Nanobody design against a pectinesterase inhibitor domain

The target was a pectinesterase inhibitor domain-containing protein from Asteraceae.

Target sequence: MANDRSLEADLKGLTLILLDVIKDKGYTTLKKVKSLNKTNPEWSEPLHECNFQYKAVVDDDVPKAIKGVNERRYELARDGMMDTTIKSQACDEGFMRRSLPLPLTELNTVVHNLAYLTINFVGLL

Starting nanobody, numbered sequentially along the chain: QVQLVESGGALVQPGGSLRLSCAASGFTVSTNDMRWYRQAPGKEREWVAGMLKYTGLTSYEDSVKGRFTISRDDARNTVYLQMNSLKPEDTAVYYCNVITGGNYWGQGTQVTVSS

Predicted complex (target, then binder):
Amino acid sequence: MANDRSLEADLKGLTLILLDVIKDKGYTTLKKVKSLNKTNPEWSEPLHECNFQYKAVVDDDVPKAIKGVNERRYELARDGMMDTTIKSQACDEGFMRRSLPLPLTELNTVVHNLAYLTINFVGLL
Amino acid sequence: QVQLVESGGALVQPGGSLRLSCAASGFTVSTNDMRWYRQAPGKEREWVAGMLKYTGLTSYEDSVKGRFTISRDDARNTVYLQMNSLKPEDTAVYYCNVITGGNYWGQGTQVTVSS
Repeated sequence: MANDRSLEADLKGLTLILLDVIKDKGYTTLKKVKSLNKTNPEWSEPLHECNFQYKAVVDDDVPKAIKGVNERRYELARDGMMDTTIKSQACDEGFMRRSLPLPLTELNTVVHNLAYLTINFVGLL
Repeated sequence: QVQLVESGGALVQPGGSLRLSCAASGFTVSTNDMRWYRQAPGKEREWVAGMLKYTGLTSYEDSVKGRFTISRDDARNTVYLQMNSLKPEDTAVYYCNVITGGNYWGQGTQVTVSS
């Protein structure tokens, strides 16, 4: 019969898997930003903003959240993933403000939703 | 009680220079990614520059690259935007921004480039 320590270990493991998936999707998004910038130089401004936001996700938010989970500093994990939700939205909003197509919205939505799911899992720890 | 206060905006002639400051409180600039945006009258806000916390990696919007430099002073908890070779199209209210558990903006500082 599972106990609180067994459930916590399972939730921690699932949370770390989610963070790895967010990092992978962040790198995928960065690759797509570079490809779009080559083929659509007129989108340079919103693409540069997206590039900055996703570099911050993969280099800063995800490592902060992993550290938070591993060290039982759950505020760090929650803050890192909340910041990720804001940054993924900011990437789409740069295109929306310019009345442009949203070429990254599928990836932005996946990252956004995974980050919110991660916040919910952290809340159970 | 995250707070950002921009200063240093002024009226300058084309080709001039300014350094904007963003004094931060309620968080530490060295542990957060910092950004400058600007908004010209009647236009949408646009991203100008950013600095990543760990690497200090900087990036810039194309129209300011080579002319503007983002930097920080960790001891003063302050971010700067050094603006050189200013042009009339740089006229805007400049805002600093941090995303740290929420999305926070300063009140802005007016830069006017006019002959």

All structures and binding effects here were computed, not measured.

1. The first mutant carried L57→W + N103→D, in the binder's CDR2 and CDR3. Neither original residue had a consistent contact with the target. Once this pair was adopted, the binder was predicted to bind far more loosely. It could not be placed reliably on the target, and the starting design remained the parent sequence, the best so far.

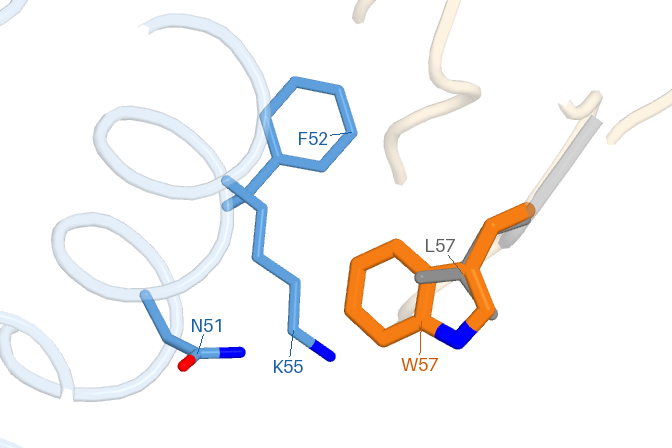
L57→W with target N51, F52 and K55; in close-ups the old side chain is gray, the new one orange and target residues blue. These views use one predicted model apiece and draw its polar contacts as dashes; the discussion ignores those that don't recur across predictions.

2. D33→H + I99→R changed CDR1 and CDR3 residues that had no stable hold on the target. Where these substitutions were made, predicted affinity fell steeply, and the mutant was dropped. Its position was uncertain, so neither the lost acid nor the added positive charge could be singled out.

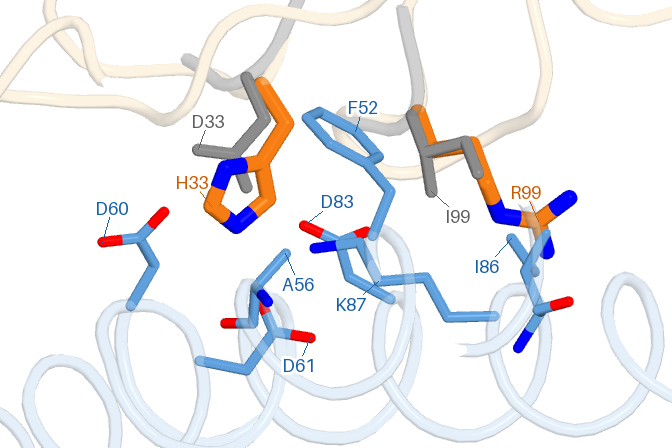
D33→H + I99→R with target F52, D60, D83 and K87.

3. S59→M + T100→Y + N103→T altered one CDR2 and two CDR3 residues, none consistently touching the target. The outcome was a large predicted loss of binding. The bulkier methionine and tyrosine yielded no dependable complex, and the parent sequence stood.

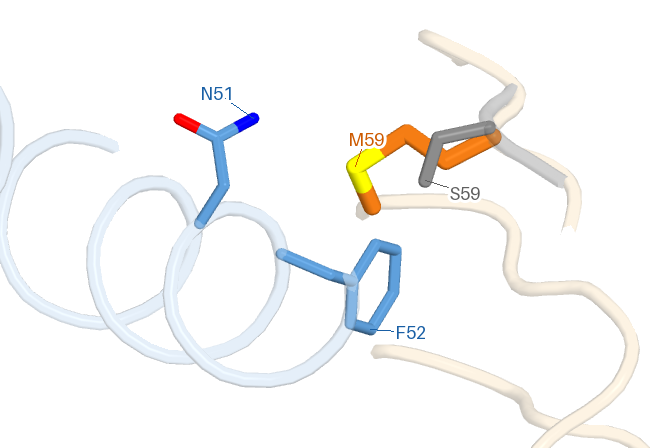
S59→M with target N51 and F52.

4. R35→K + L52→K + I99→A changed one residue in each CDR, all without settled contacts. Benchmarked against the parent sequence, this mutant ranked far lower for predicted binding and was discarded. Replacing leucine and isoleucine removed nonpolar surface, a possible cost, although no trustworthy structure emerged to show it.

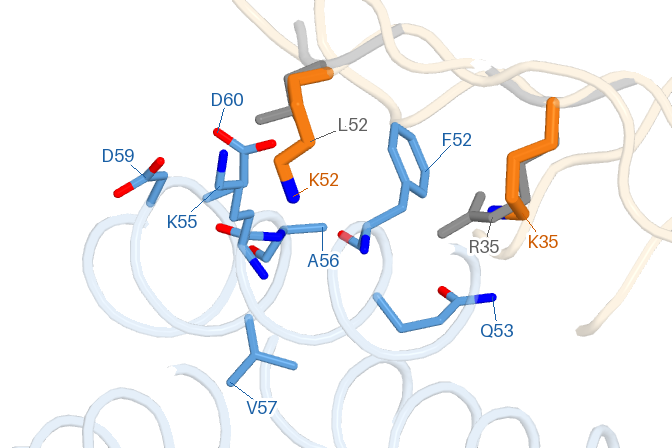
R35→K + L52→K with target F52, Q53, K55 and A56.

5. G50→S + S59→E added a hydroxyl and a negative charge to CDR2, where neither old residue had a regular partner. With both adopted, the binder was expected to hold the target much more loosely and was set aside. No clear binding mode was found to explain why.

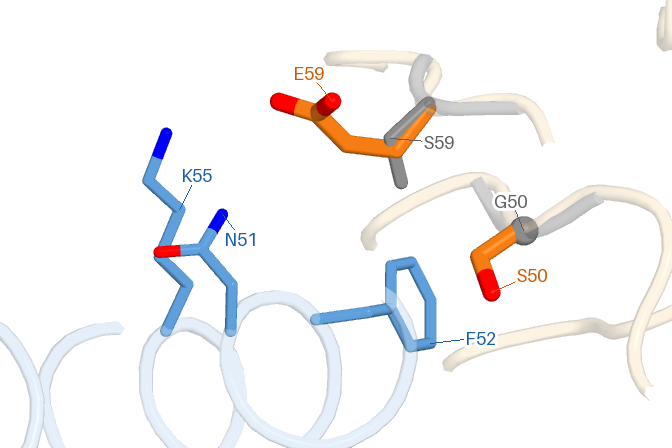
G50→S + S59→E with target N51, F52 and K55.

6. R35→S + G50→S + Y54→K changed one CDR1 and two CDR2 residues, again without lasting contacts. Where these were made, computed affinity dropped sharply, and the parent sequence was kept. The mutant had no well-defined placement. It shared G50→S with the previous mutant, but neither tested that substitution alone.

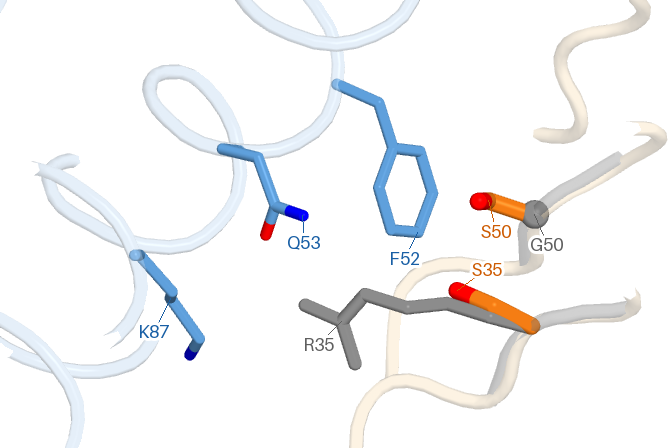
R35→S + G50→S with target F52, Q53 and K87.

7. L57→I + I99→L + N103→W exchanged two aliphatic side chains for their isomers and put a large ring in CDR3. None of the old residues engaged the target consistently. The outcome was a heavy loss of predicted binding, and the mutant was rejected. The extra hydrophobic surface brought no credible docking arrangement.

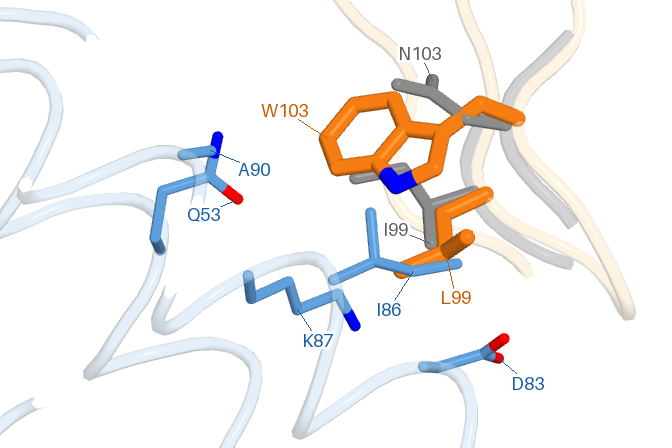
I99→L + N103→W with target D83, I86, K87 and A90.

8. L52→G + Y54→Q + G102→I reduced bulk in CDR2 and added it in CDR3, at positions lacking firm contacts. Against the parent sequence, the mutant ranked lower for predicted binding and was not kept. The binder shifted, with G52 just grazing target T105 while Q54 and I102 found no regular partners. Such slight contact probably offered little to hold it there.

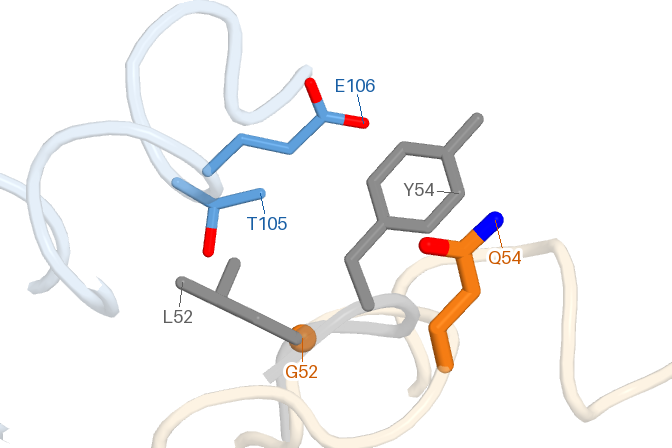
L52→G + Y54→Q with target T105 and E106.

9. D33→E + I99→V lengthened an acid in CDR1 and shortened a hydrophobic residue in CDR3, neither stably in contact beforehand. Once they were adopted, modelled binding became far looser, so the parent sequence stayed. Both changes were conservative, and without a reliable complex the size of the loss went unexplained.

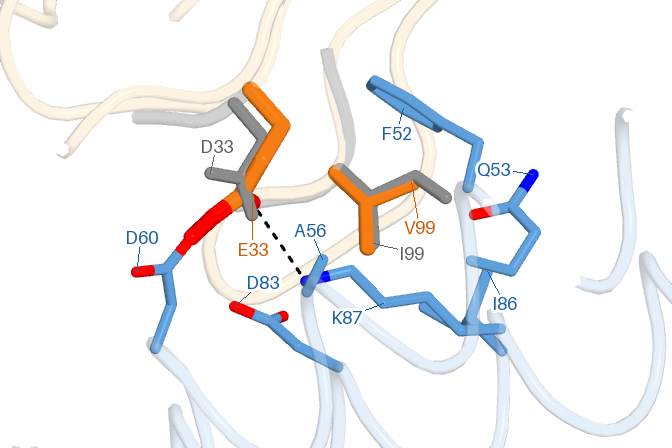
D33→E + I99→V with target F52, D60, I86 and K87.

10. L57→E + T100→I + G102→H replaced one CDR2 and two CDR3 residues that had no dependable contacts. Where these were made, predicted affinity climbed, and the mutant became the parent sequence. Binder E57 formed a salt bridge with target K55, while I100 brushed target D83 and H102 brushed target I86. The charge pair may have helped settle the binder on these helices, but the three substitutions were not tested separately.

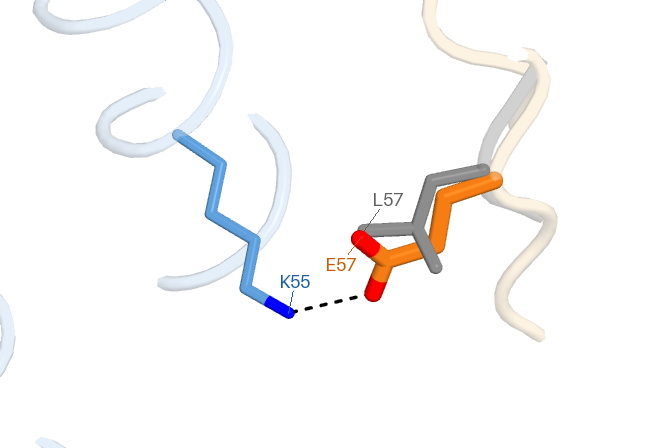
L57→E with target K55.

11. I99→Y + I100→S changed neighbours in CDR3. Binder I99 now lay against target D83, I86 and K87, and I100 lightly touched D83. The outcome was a large predicted loss of binding, with no secure placement, and both isoleucines were retained. I99 plausibly suited the nonpolar surface of target I86 and the stem of K87. Its larger, smaller and isomeric replacements had all appeared in poorer mutants, though always with other changes.

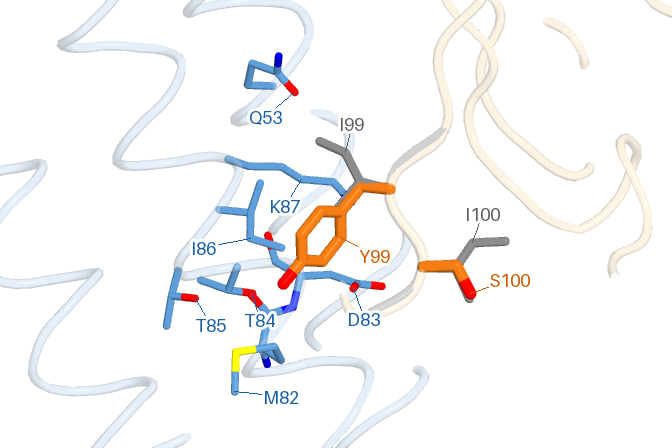
I99→Y + I100→S with target D83, I86 and K87.

12. D33→E + E57→W + H102→G touched all three CDRs. Binder D33 rested against target F52 and formed a salt bridge with K87, close to the like charge of D60. Binder E57 paired with target K55, and H102 skimmed target I86. Benchmarked against the parent sequence, the mutant ranked far lower for predicted binding and was dropped. It could not be docked with confidence, perhaps because one salt bridge was removed and the other disturbed.

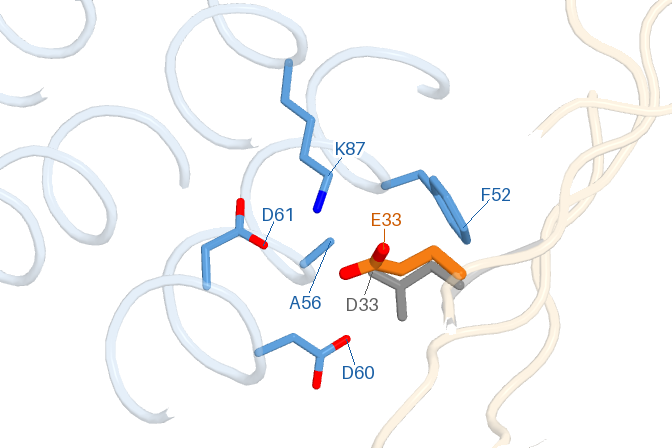
D33→E with target F52, D60 and K87.

13. D33→E + E57→F changed the same two acids, the partners of target K87 and K55, while leaving binder H102 alone. With this pair adopted, the binder was predicted to bind far more loosely, and the parent sequence held. Placement was again uncertain, so keeping H102 was no rescue. Phenylalanine could not form a salt bridge, and a longer acid at position 33 may have fitted poorly between target K87 and D60.

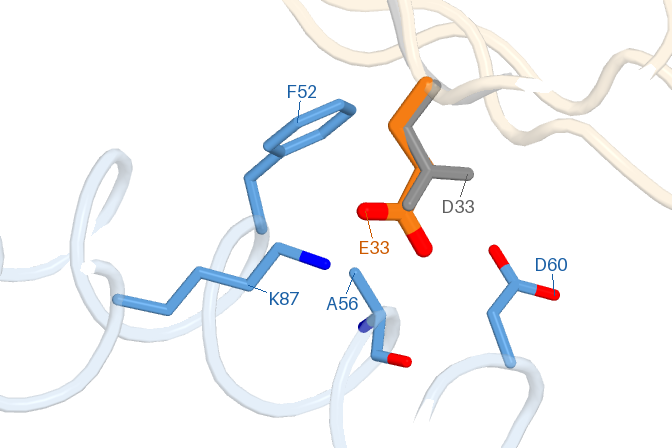
D33→E with target F52, A56, D60 and K87.

14. Y54→H + S59→Y changed two CDR2 residues. Binder Y54 lay against target D59 and D60, whereas S59 only just reached target F52. Where these were made, predicted affinity climbed steeply, giving a new parent sequence. Y59 now pressed against target F52 and K55, while H54 kept only slight contact with D59. Binder E57 lost its salt bridge, and D33 came near another acid, target D61. Tyrosine's broad ring covering a phenylalanine and a lysine stem was the likeliest benefit, though H54 may also have contributed.

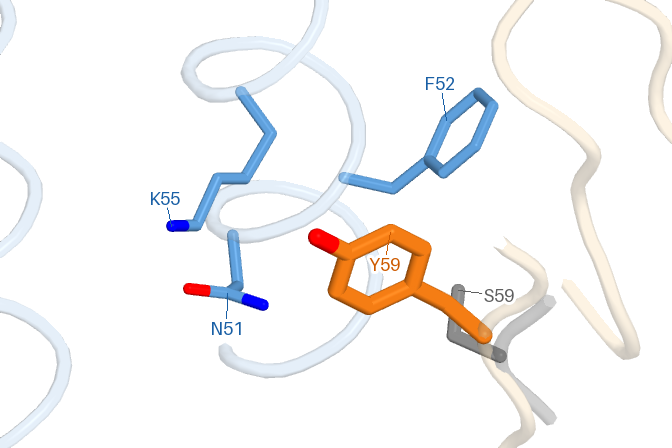
S59→Y with target N51, F52 and K55.

15. K53→H + G101→M altered two residues with backbone hydrogen bonds. In CDR2, K53 bonded to target D60 and lay against it; in CDR3, G101 bonded to target D83. The outcome was a severe loss of predicted binding, and the mutant was discarded. No reliable complex was obtained. Methionine may have crowded a close backbone approach, while histidine gave up most of the positive charge beside an acid.

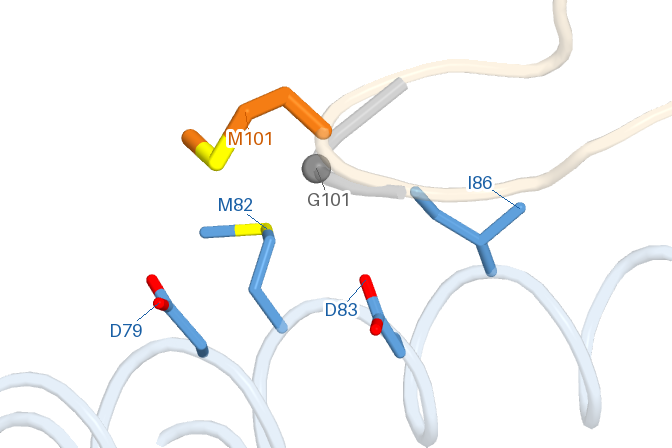
G101→M with target D79, M82, D83 and I86.

16. R35→L + L52→K changed two binder residues that flanked target F52. R35 also hydrogen-bonded to target Q53, near the like charge of K87, and L52 also touched target K55 and A56. Against the parent sequence, the mutant ranked far lower for predicted binding and was not kept. The binder sat differently: L35 met target R78 and M82, while K52 lay against D79 and M82 and formed salt bridges with D79 and D83. These new pairs apparently could not replace the fit around F52.

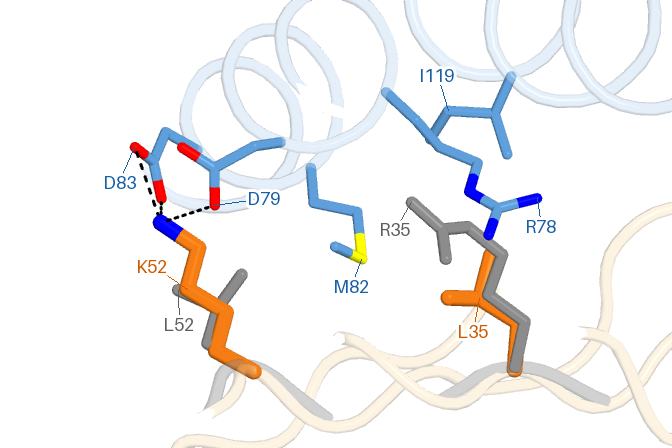
R35→L + L52→K with target R78, D79, M82 and D83.

17. D33→F + L52→F + I99→T changed a contact residue in each CDR. Binder D33 touched target F52, A56 and D60 and paired with K87; L52 covered target F52, K55 and A56; I99 met target D83, I86 and K87. Once these were adopted, expected binding became much looser, and the parent sequence remained. The binder had no clear position. Losing the salt bridge and crowding in two rings may have outweighed any relief of repulsion from target D60 and D61.

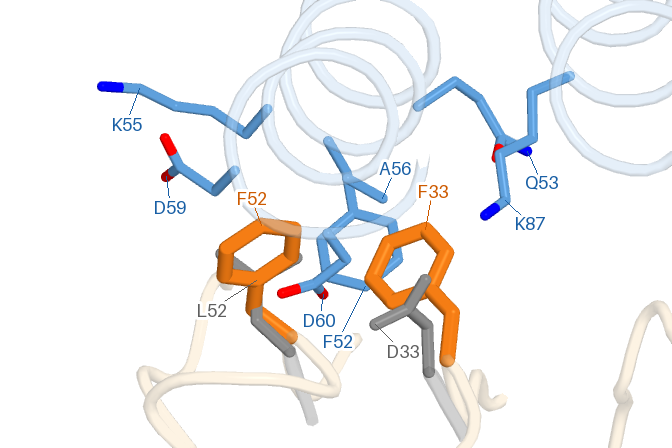
D33→F + L52→F with target F52, A56, D60 and K87.

18. R35→T + G50→L + Y59→F changed three binder residues around target F52. R35 also bonded to target Q53, G50 made only glancing contact, and Y59 also covered target K55. Where these were made, computed affinity plunged, leaving no convincing complex, and the mutant was rejected. Threonine probably could not reach Q53, and leucine may have lacked room. The role of the tyrosine hydroxyl remained unknown.

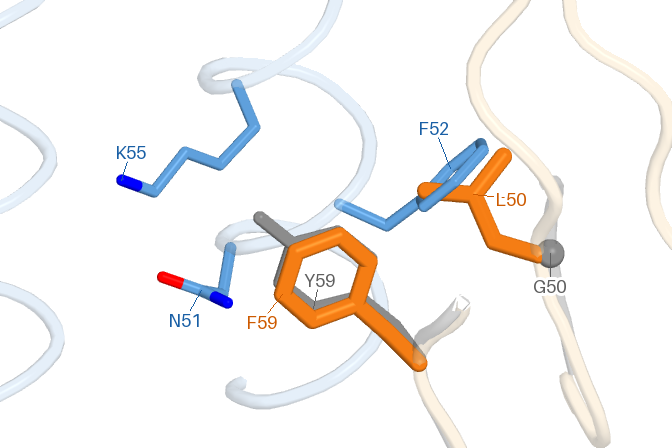
G50→L + Y59→F with target N51, F52 and K55.

19. L52→W + G101→P replaced the CDR2 leucine against target F52, K55 and A56 and the CDR3 glycine bonded to target D83. The outcome was a large predicted loss of binding, with no dependable placement, so the parent sequence stood. Proline has no backbone NH to donate, and tryptophan may have fitted poorly where leucine had sat.

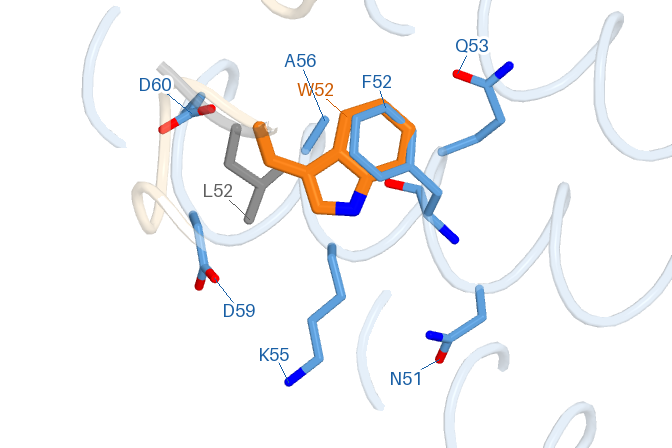
L52→W with target F52, K55, A56 and D60.

The best design overall was mutant 14, carrying Y54→H + L57→E + S59→Y + T100→I + G102→H. It had a confidently modelled interface and was predicted to bind far better than the starting nanobody.

Final sequence: QVQLVESGGALVQPGGSLRLSCAASGFTVSTNDMRWYRQAPGKEREWVAGMLKHTGETYYEDSVKGRFTISRDDARNTVYLQMNSLKPEDTAVYYCNVIIGHNYWGQGTQVTVSS

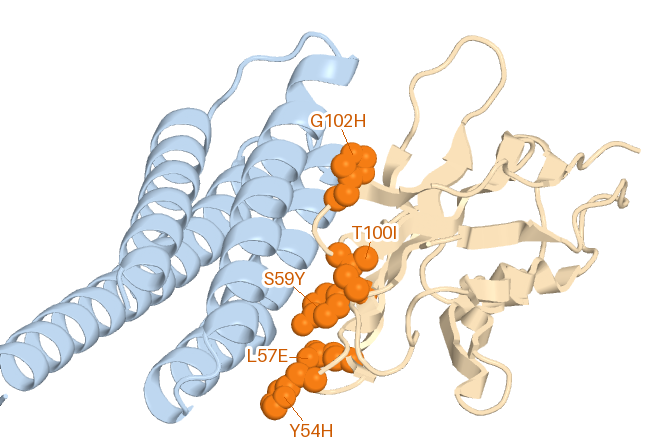
The final complex, with the target pale blue, the binder pale orange and side chains that differ from the start as orange spheres.

The predictions favored surrounding target F52 with binder D33, R35, framework W47, a leucine at 52 and a tyrosine at 59. Polar contacts bordered this patch: the short acid D33 paired with target K87, the long R35 reached target Q53, and the K53 backbone bonded to target D60. In CDR3, they favored isoleucine at 99 against target I86 and K87, and glycine at 101 for a backbone bond to target D83. The framework added hydrogen bonds from Y37 to target E49, R45 to target R97, and D62 to target S44 and H48. The salt bridge from binder E57 to target K55 was absent from the best design.

The predictions argued against adding a side chain at binder 50 or 101, changing the size or charge of L52, and replacing D33, R35 or I99, even conservatively. Because every mutant combined substitutions, these preferences were inferences rather than effects shown for single residues.